The target is a DUF6984 domain-containing protein from Chitinophagaceae: MARPIKEEERALIAYLLTKVKDGQRYAIPDDVESLGEAGIQFTQKGEHAADLVEAEYTDSDGRAVFITLTANDAGALYELDLWKVDFSRLQSYPTPGEIRFEE

The starting binder is a nanobody, numbered sequentially along its chain: QWQLVESGGGLVQAGGSLRLSCTASGFTIGNAPVGWYRQTAGNEREWVAFILKTDSTRYADSVKGRFTISRDNAKNTVYLQMNSLKPEDTAVYYCAARERGLGSPRTYWGQGTPVTVSS

Structure prediction before any mutation:
Amino acid sequence: MARPIKEEERALIAYLLTKVKDGQRYAIPDDVESLGEAGIQFTQKGEHAADLVEAEYTDSDGRAVFITLTANDAGALYELDLWKVDFSRLQSYPTPGEIRFEE
Amino acid sequence: QWQLVESGGGLVQAGGSLRLSCTASGFTIGNAPVGWYRQTAGNEREWVAFILKTDSTRYADSVKGRFTISRDNAKNTVYLQMNSLKPEDTAVYYCAARERGLGSPRTYWGQGTPVTVSS
């Protein structure tokens, strides 16, 4: 199920990485796999080892969506996960200006 | 496999309190974001509260200031402390956890615990 990364996904990931210590060291692959409805599995190798950033936005229907970008035990991007609180379909993919961060 | 079991529901007078528990088996609850939801017959489930892995919390407007979600990793359990209960809080309460790191994220639901608030 590998596919080209979408421009909106690359933009989101790049923005999230600006909030990560030494975030520029993480390469954003040109080809990715879908993770659920809206997320990304960057690699099947390794195991989840770190949550790089947790963030949220409000979808166009007013529902909160939680976002986690993670790394594996080899220091590569692992997953981008989006969880809408009521589990309905995303109406609008987030743009960087819509993102709020956890402390 | 992954299971969630809610407990602590029951009948309570308006203004009273209940503490709901959501205990996980088959996975470590501290590694998952967890939410509480409620549902009345014939209606969609309503989101109530959410706890992130960082223990950061979020609440629906209808319960802010009255409900508190918390986590006890030693007991593999998430709690919903419900204070100042109102008749409109009457519902079946469900917890849900989001699986990740297994290649396909899934939401796991408990069976529900009924709460009735009498006027």

The structures and outcomes described here come from computation, not from measurement in an assay.

## Step 1: R58D, R100K, G103Y

With R58D in CDR2 and R100K and G103Y in CDR3, the nanobody is predicted to bind more weakly. Originally, its R58 and R100 form salt bridges with target E56 and D51, respectively. The variant cannot be placed reliably. Aspartate may repel target E56, but the three effects are inseparable.

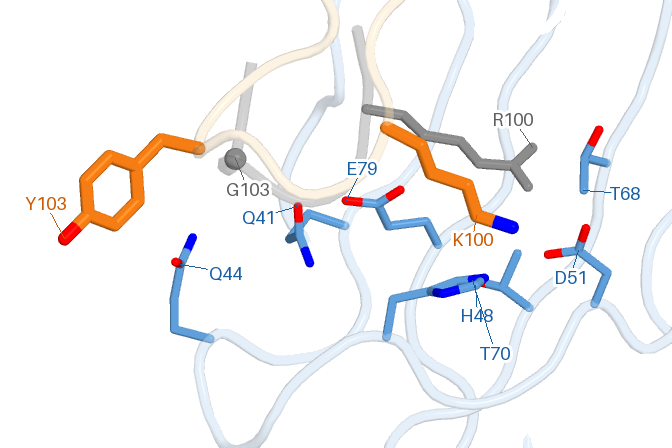
R100K and G103Y in the earlier pose, with old side chains gray, new ones orange, and target residues, including Q41, D51 and T68, blue. Dashes in these pictures mark polar contacts in a single prediction; the text goes by what most predictions agree on, which may be fewer bonds.

## Step 2: S104V

The CDR3 replacement S104V leaves predicted binding about the same. Serine has no steady partner, and valine only grazes target E79. Binder R100 gains a salt bridge to target D81, while some packing against target V85 and F87 disappears.

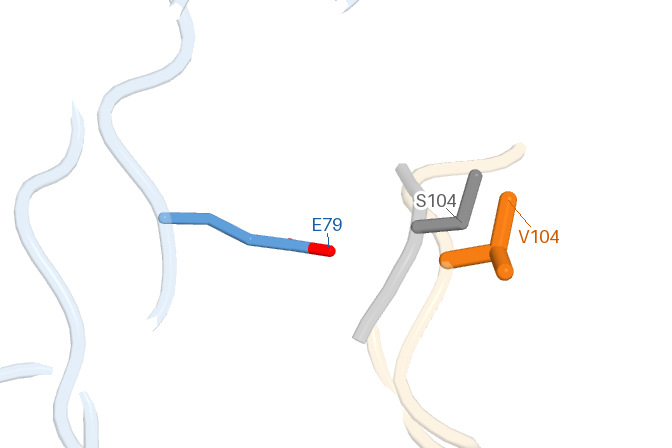
S104V beside target E79.

## Step 3: T107V

T107V, also in CDR3, makes no appreciable difference to predicted binding. Both similarly shaped side chains rest against target F87, suggesting that the threonine hydroxyl is dispensable.

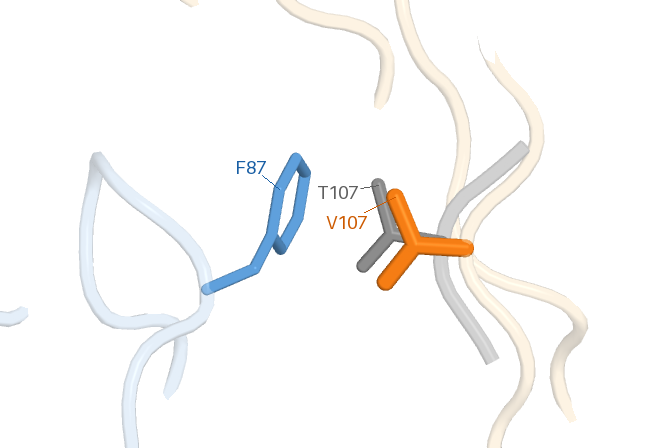
T107V beside target F87.

## Step 4: V34T, R100H, G101Y

Combining V34T in CDR1 with R100H and G101Y in CDR3 gives a comparable predicted binder. Binder position 100 trades polar bonds to target D51 and T68 for packing against L35 and W83. Binder Y101 loses glycine's backbone hydrogen bond to target E79, and position 34 stays out of contact. The pose shifts, and a new salt bridge from binder R58 to target E54 may compensate.

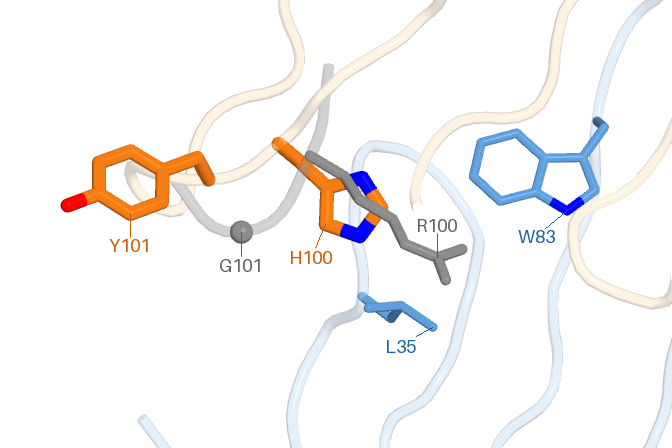
R100H and G101Y with target L35 and W83.

## Step 5: R58I

On its own, R58I in CDR2 is predicted to destabilize the complex. Arginine pairs with target E56 and lies against F66. Isoleucine is shorter, branched and uncharged, which may explain why no dependable pose emerges.

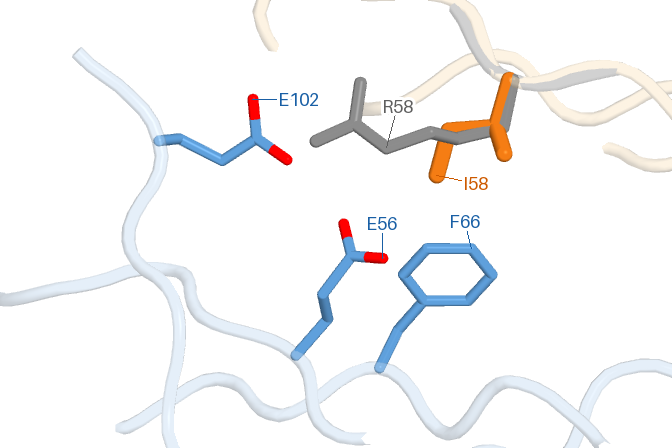
R58I in the earlier pose, with target E56, F66 and E102.

## Step 6: K53R, R98V, S104V

Predicted binding holds level with K53R in CDR2 and R98V and S104V in CDR3. In a shifted pose, the salt bridge from binder position 53 moves from target D51 to E79. Binder V98 keeps arginine's contact with target W83 and adds F87, while binder V104 finds no lasting partner.

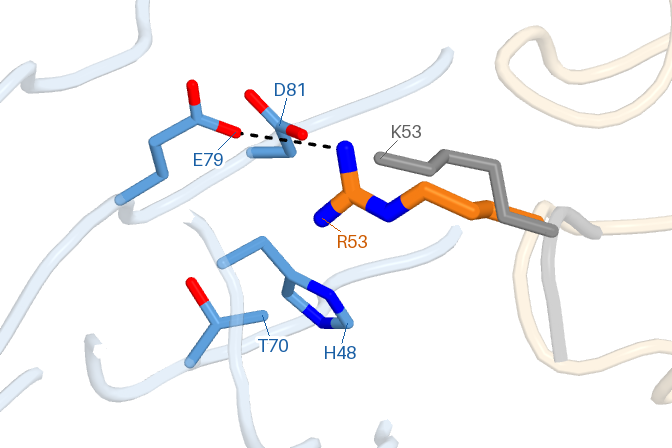
K53R with target H48, T70, E79 and D81.

## Step 7: R58N

R58N makes a poorer predicted binder, again without a reliable pose. Asparagine is polar but short and neutral, so polarity alone seems unable to replace the CDR2 arginine's contacts with target E56 and F66.

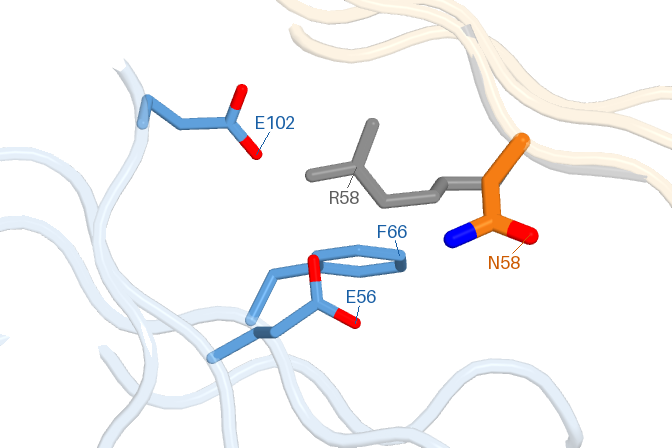
R58N in the earlier pose, with target E56, F66 and E102.

## Step 8: F50L

The CDR2 replacement F50L has little effect on predicted stability. Phenylalanine touches target F66 and W83, whereas leucine touches F66 and F87 in a shifted pose. Binder R58 loses its bridge to target E56, perhaps offset by new framework contacts with target R63 and F66.

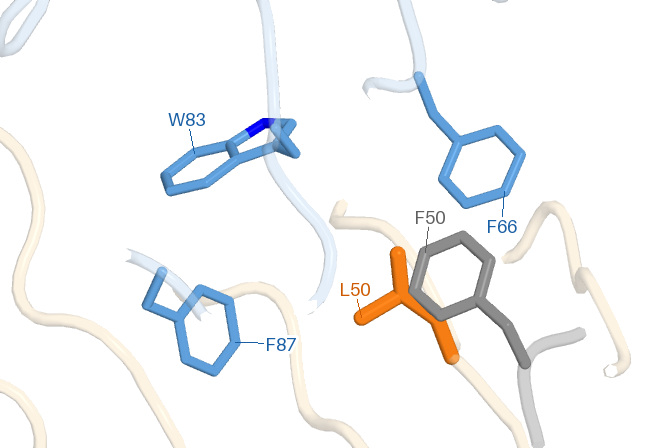
F50L among target F66, W83 and F87.

## Step 9: P33T, K53R, P105V

P33T, K53R and P105V, one in each CDR, leave predicted binding essentially unchanged. Binder T33 preserves packing against target W83 and adds a hydrogen bond to it. Binder position 53 again switches from target D51 to E79, and binder V105 keeps target G36 but loses L35. The starting design remains the parent sequence.

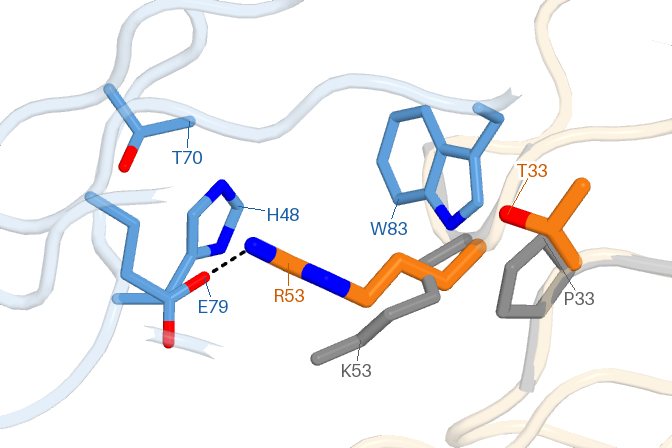
K53R and P33T with target H48, T70, E79 and W83.

## Step 10: I29V, K53R, D55G

With I29V in CDR1 and K53R and D55G in CDR2, the nanobody is predicted to bind more tightly. Binder position 53 exchanges its bridge to target D51 for packing against H48, while positions 29 and 55 make no steady contact before or after. The pose shifts, bringing binder E44, W47 and T54 against target R63, F66 and D51, respectively.

Those three contacts also arise without benefit in steps 6 and 9, so they cannot fully explain the gain. Glycine may help the loop turn, but no replacement is isolated. All three enter the parent sequence.

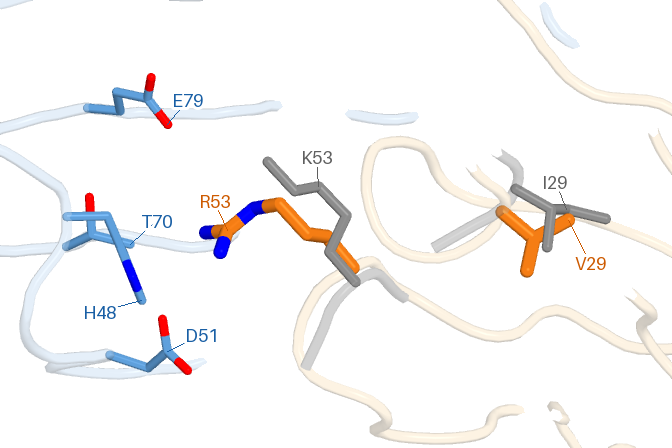
K53R and I29V with target H48, D51, T70 and E79.

## Step 11: R58Y, R98G, R100I

R58Y in CDR2, with R98G and R100I in CDR3, is predicted to destabilize the complex greatly. Binder Y58 and I100 retain their packing but give up salt bridges, the former to target E54 and E56, the latter to E79 and D81. Binder G98 loses a hydrogen bond to the target F87 backbone and most contact with W83 and F87. Removing so much positive charge probably suits this acidic surface poorly.

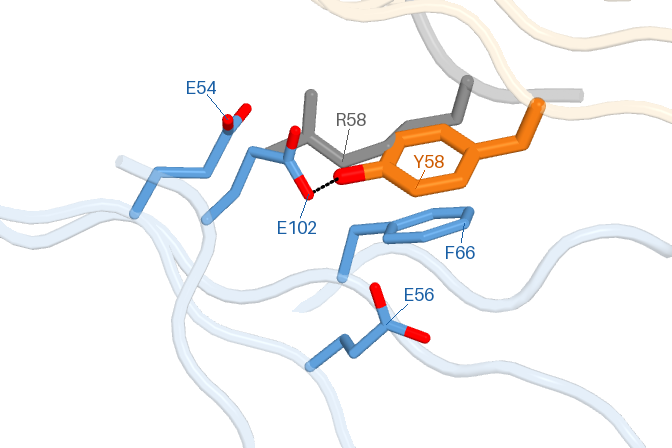
R58Y with target E54, E56, F66 and E102.

## Step 12: R53Y, S56L, A96Y

A far poorer predicted binder results from R53Y and S56L in CDR2 with A96Y in CDR3. Binder position 53 moves from target H48 to D51, and binder L56 touches target E102 but loses serine's hydrogen bond to E54. Binder Y96 meets target W83 and F87, where alanine only brushes F87. Its bulk may drive the accompanying shift in pose, which breaks framework contacts with target R63 and F66.

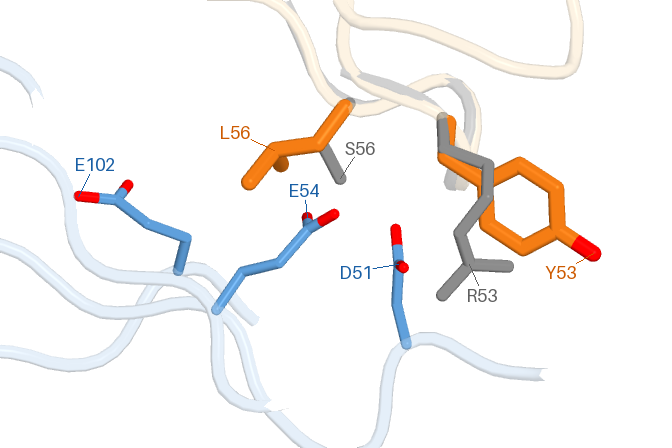
R53Y and S56L with target D51, E54 and E102.

## Step 13: T54L, A96S, R98E

Carrying T54L in CDR2 and A96S and R98E in CDR3, the variant is predicted to bind much more weakly. Binder L54 spreads across target H48, D51 and T70 but forfeits threonine's hydrogen bond to E54. Binder S96 and E98 both touch target F87, yet arginine's backbone bond there and its contact with target W83 vanish. Charge reversal on an acidic target is one plausible cause.

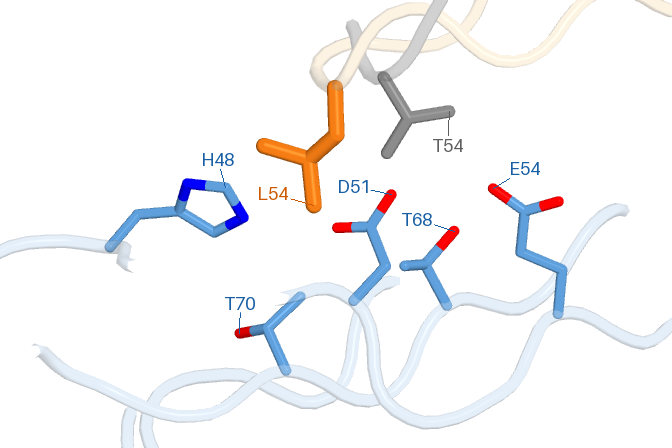
T54L with target H48, D51, E54, T68 and T70.

## Step 14: F50V

F50V alone is predicted to stabilize the complex greatly. The CDR2 phenylalanine contacts target F66, W83, V85 and F87; valine keeps only the first two, and binder W109 now reaches target F87. A compact side chain may let the surfaces settle together. Leucine's lack of effect in step 8 could reflect its larger size or the different background. F50V joins the parent sequence.

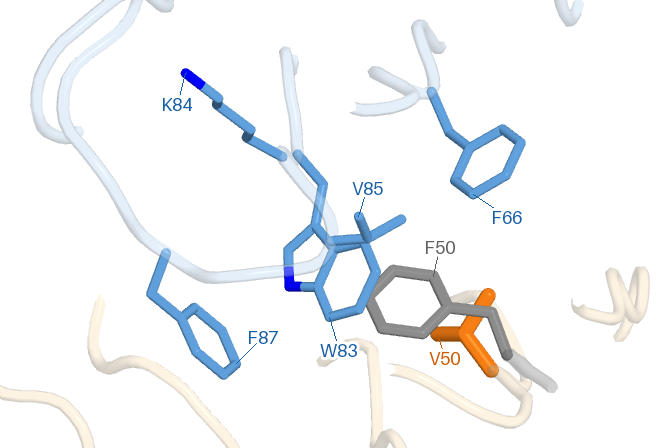
F50V with target F66, W83, V85 and F87.

## Step 15: R58F

R58F in CDR2 yields a much poorer predicted binder. The ring lies against target E56, F66 and E102 but cannot reproduce arginine's salt bridges to E54 and E56. Binder R98 also loses its bond to the target F87 backbone. In this setting, aromatic packing apparently cannot repay the lost polar contacts.

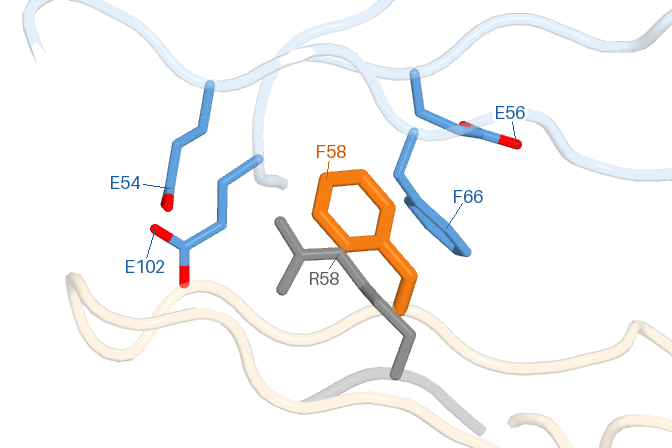
R58F with target E54, E56, F66 and E102.

## Step 16: T54G, R58F, T107V

Together, T54G and R58F in CDR2 and T107V in CDR3 are predicted to stabilize the complex. The pose shifts, and binder G54 bonds through its backbone to target D51 and E54, replacing threonine's contacts. Binder F58 lacks arginine's salt bridges but reaches target A55 and F101 as well as E56, F66 and E102. Binder V107 stays against target F87.

R58F alone is unfavorable, so its companions matter. Since T107V is neutral in step 3, glycine is the likelier one to let the ring seat differently, though it is never tested alone. The parent sequence takes all three replacements.

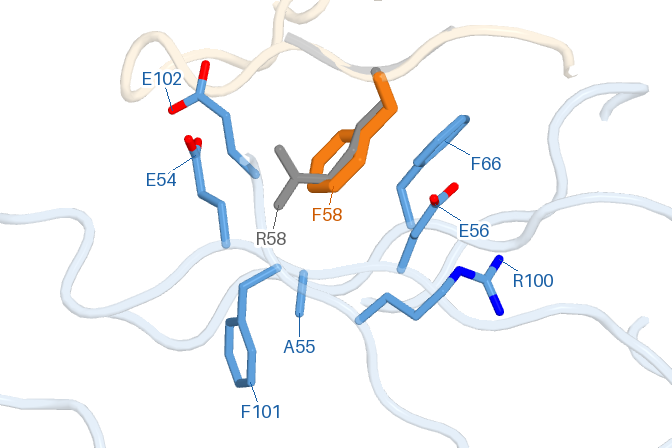
R58F in the new pose, with target A55, E56, F66, F101 and E102.

## Step 17: R53Q, G55M, F58W

The CDR2 replacements R53Q, G55M and F58W leave predicted binding about level, and the parent sequence stands. Tryptophan covers the same target residues as phenylalanine. Binder Q53 and M55 make only glancing contacts, giving up polar bonds to target H48, D51 and E54. The contacts do not explain why this costs so little.

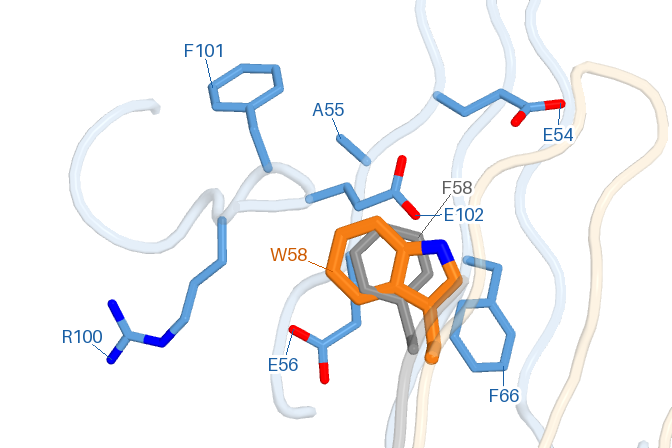
F58W with target A55, E56, F66, F101 and E102.

## Step 18: P33M, R53K, F58R

With P33M in CDR1 and R53K and F58R in CDR2, the nanobody is predicted to bind far more weakly. Binder M33 still touches target W83, but binder K53 loses arginine's bonds to target H48, D51 and E54. Binder R58 forms salt bridges with target E56 and E102 while abandoning A55 and F101, and several framework contacts disappear. The remodelled loop may now prefer a ring here, although the effects are not separated.

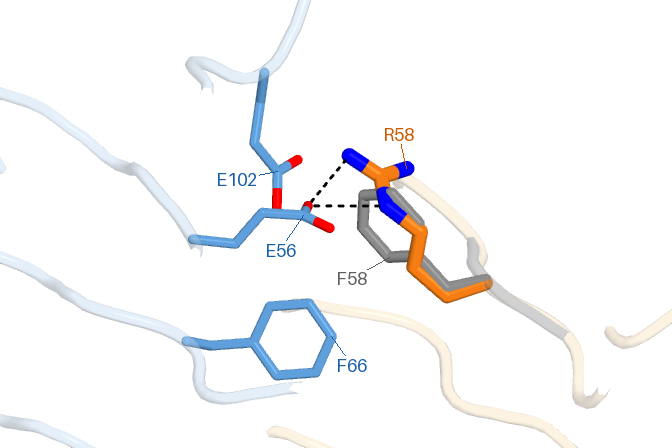
F58R with target E56, F66 and E102.

## What the target wants

The best design comes from step 16 and is a far better predicted binder than the start. It carries I29V, F50V, K53R, T54G, D55G, R58F and T107V.

Its sequence is: QWQLVESGGGLVQAGGSLRLSCTASGFTVGNAPVGWYRQTAGNEREWVAVILRGGSTFYADSVKGRFTISRDNAKNTVYLQMNSLKPEDTAVYYCAARERGLGSPRVYWGQGTPVTVSS

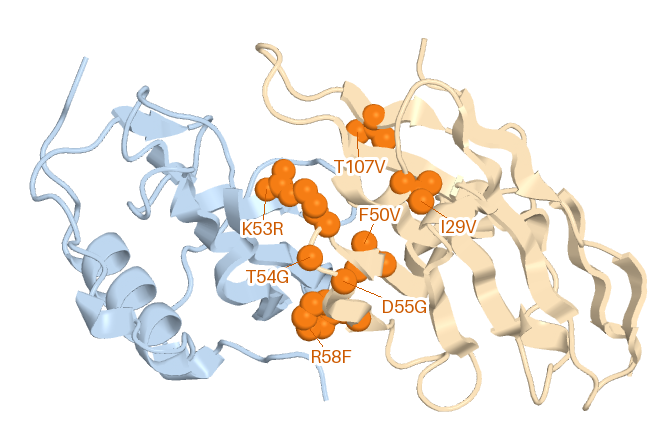
The final complex, with the target pale blue, the binder pale orange and the changed side chains as orange spheres.

The predictions favor hydrophobic cover for target F66, W83, V85 and F87, supplied by binder P33, Y37, W47, V50, V107 and W109. A compact valine at position 50 is the only replacement that helps in isolation.

Around that patch, they favor complementary charges and hydrogen bonds. Binder R98 and R100 pair with target D81, R100 also with target E79, and binder E44 with target R63. In CDR2, R53, G54, G55 and S56 engage target D51 and E54, although positions 53 and 55 tolerate change. Binder position 58 depends on context: arginine is favored with threonines at 54 and 107, and an aromatic ring works with G54 and V107.

The predictions disfavor isoleucine or asparagine at binder position 58. They also disfavor combinations that strip several arginines or reverse their charge, or that put bulky side chains at positions 54, 56 and 96, though those losses cannot be assigned to single replacements.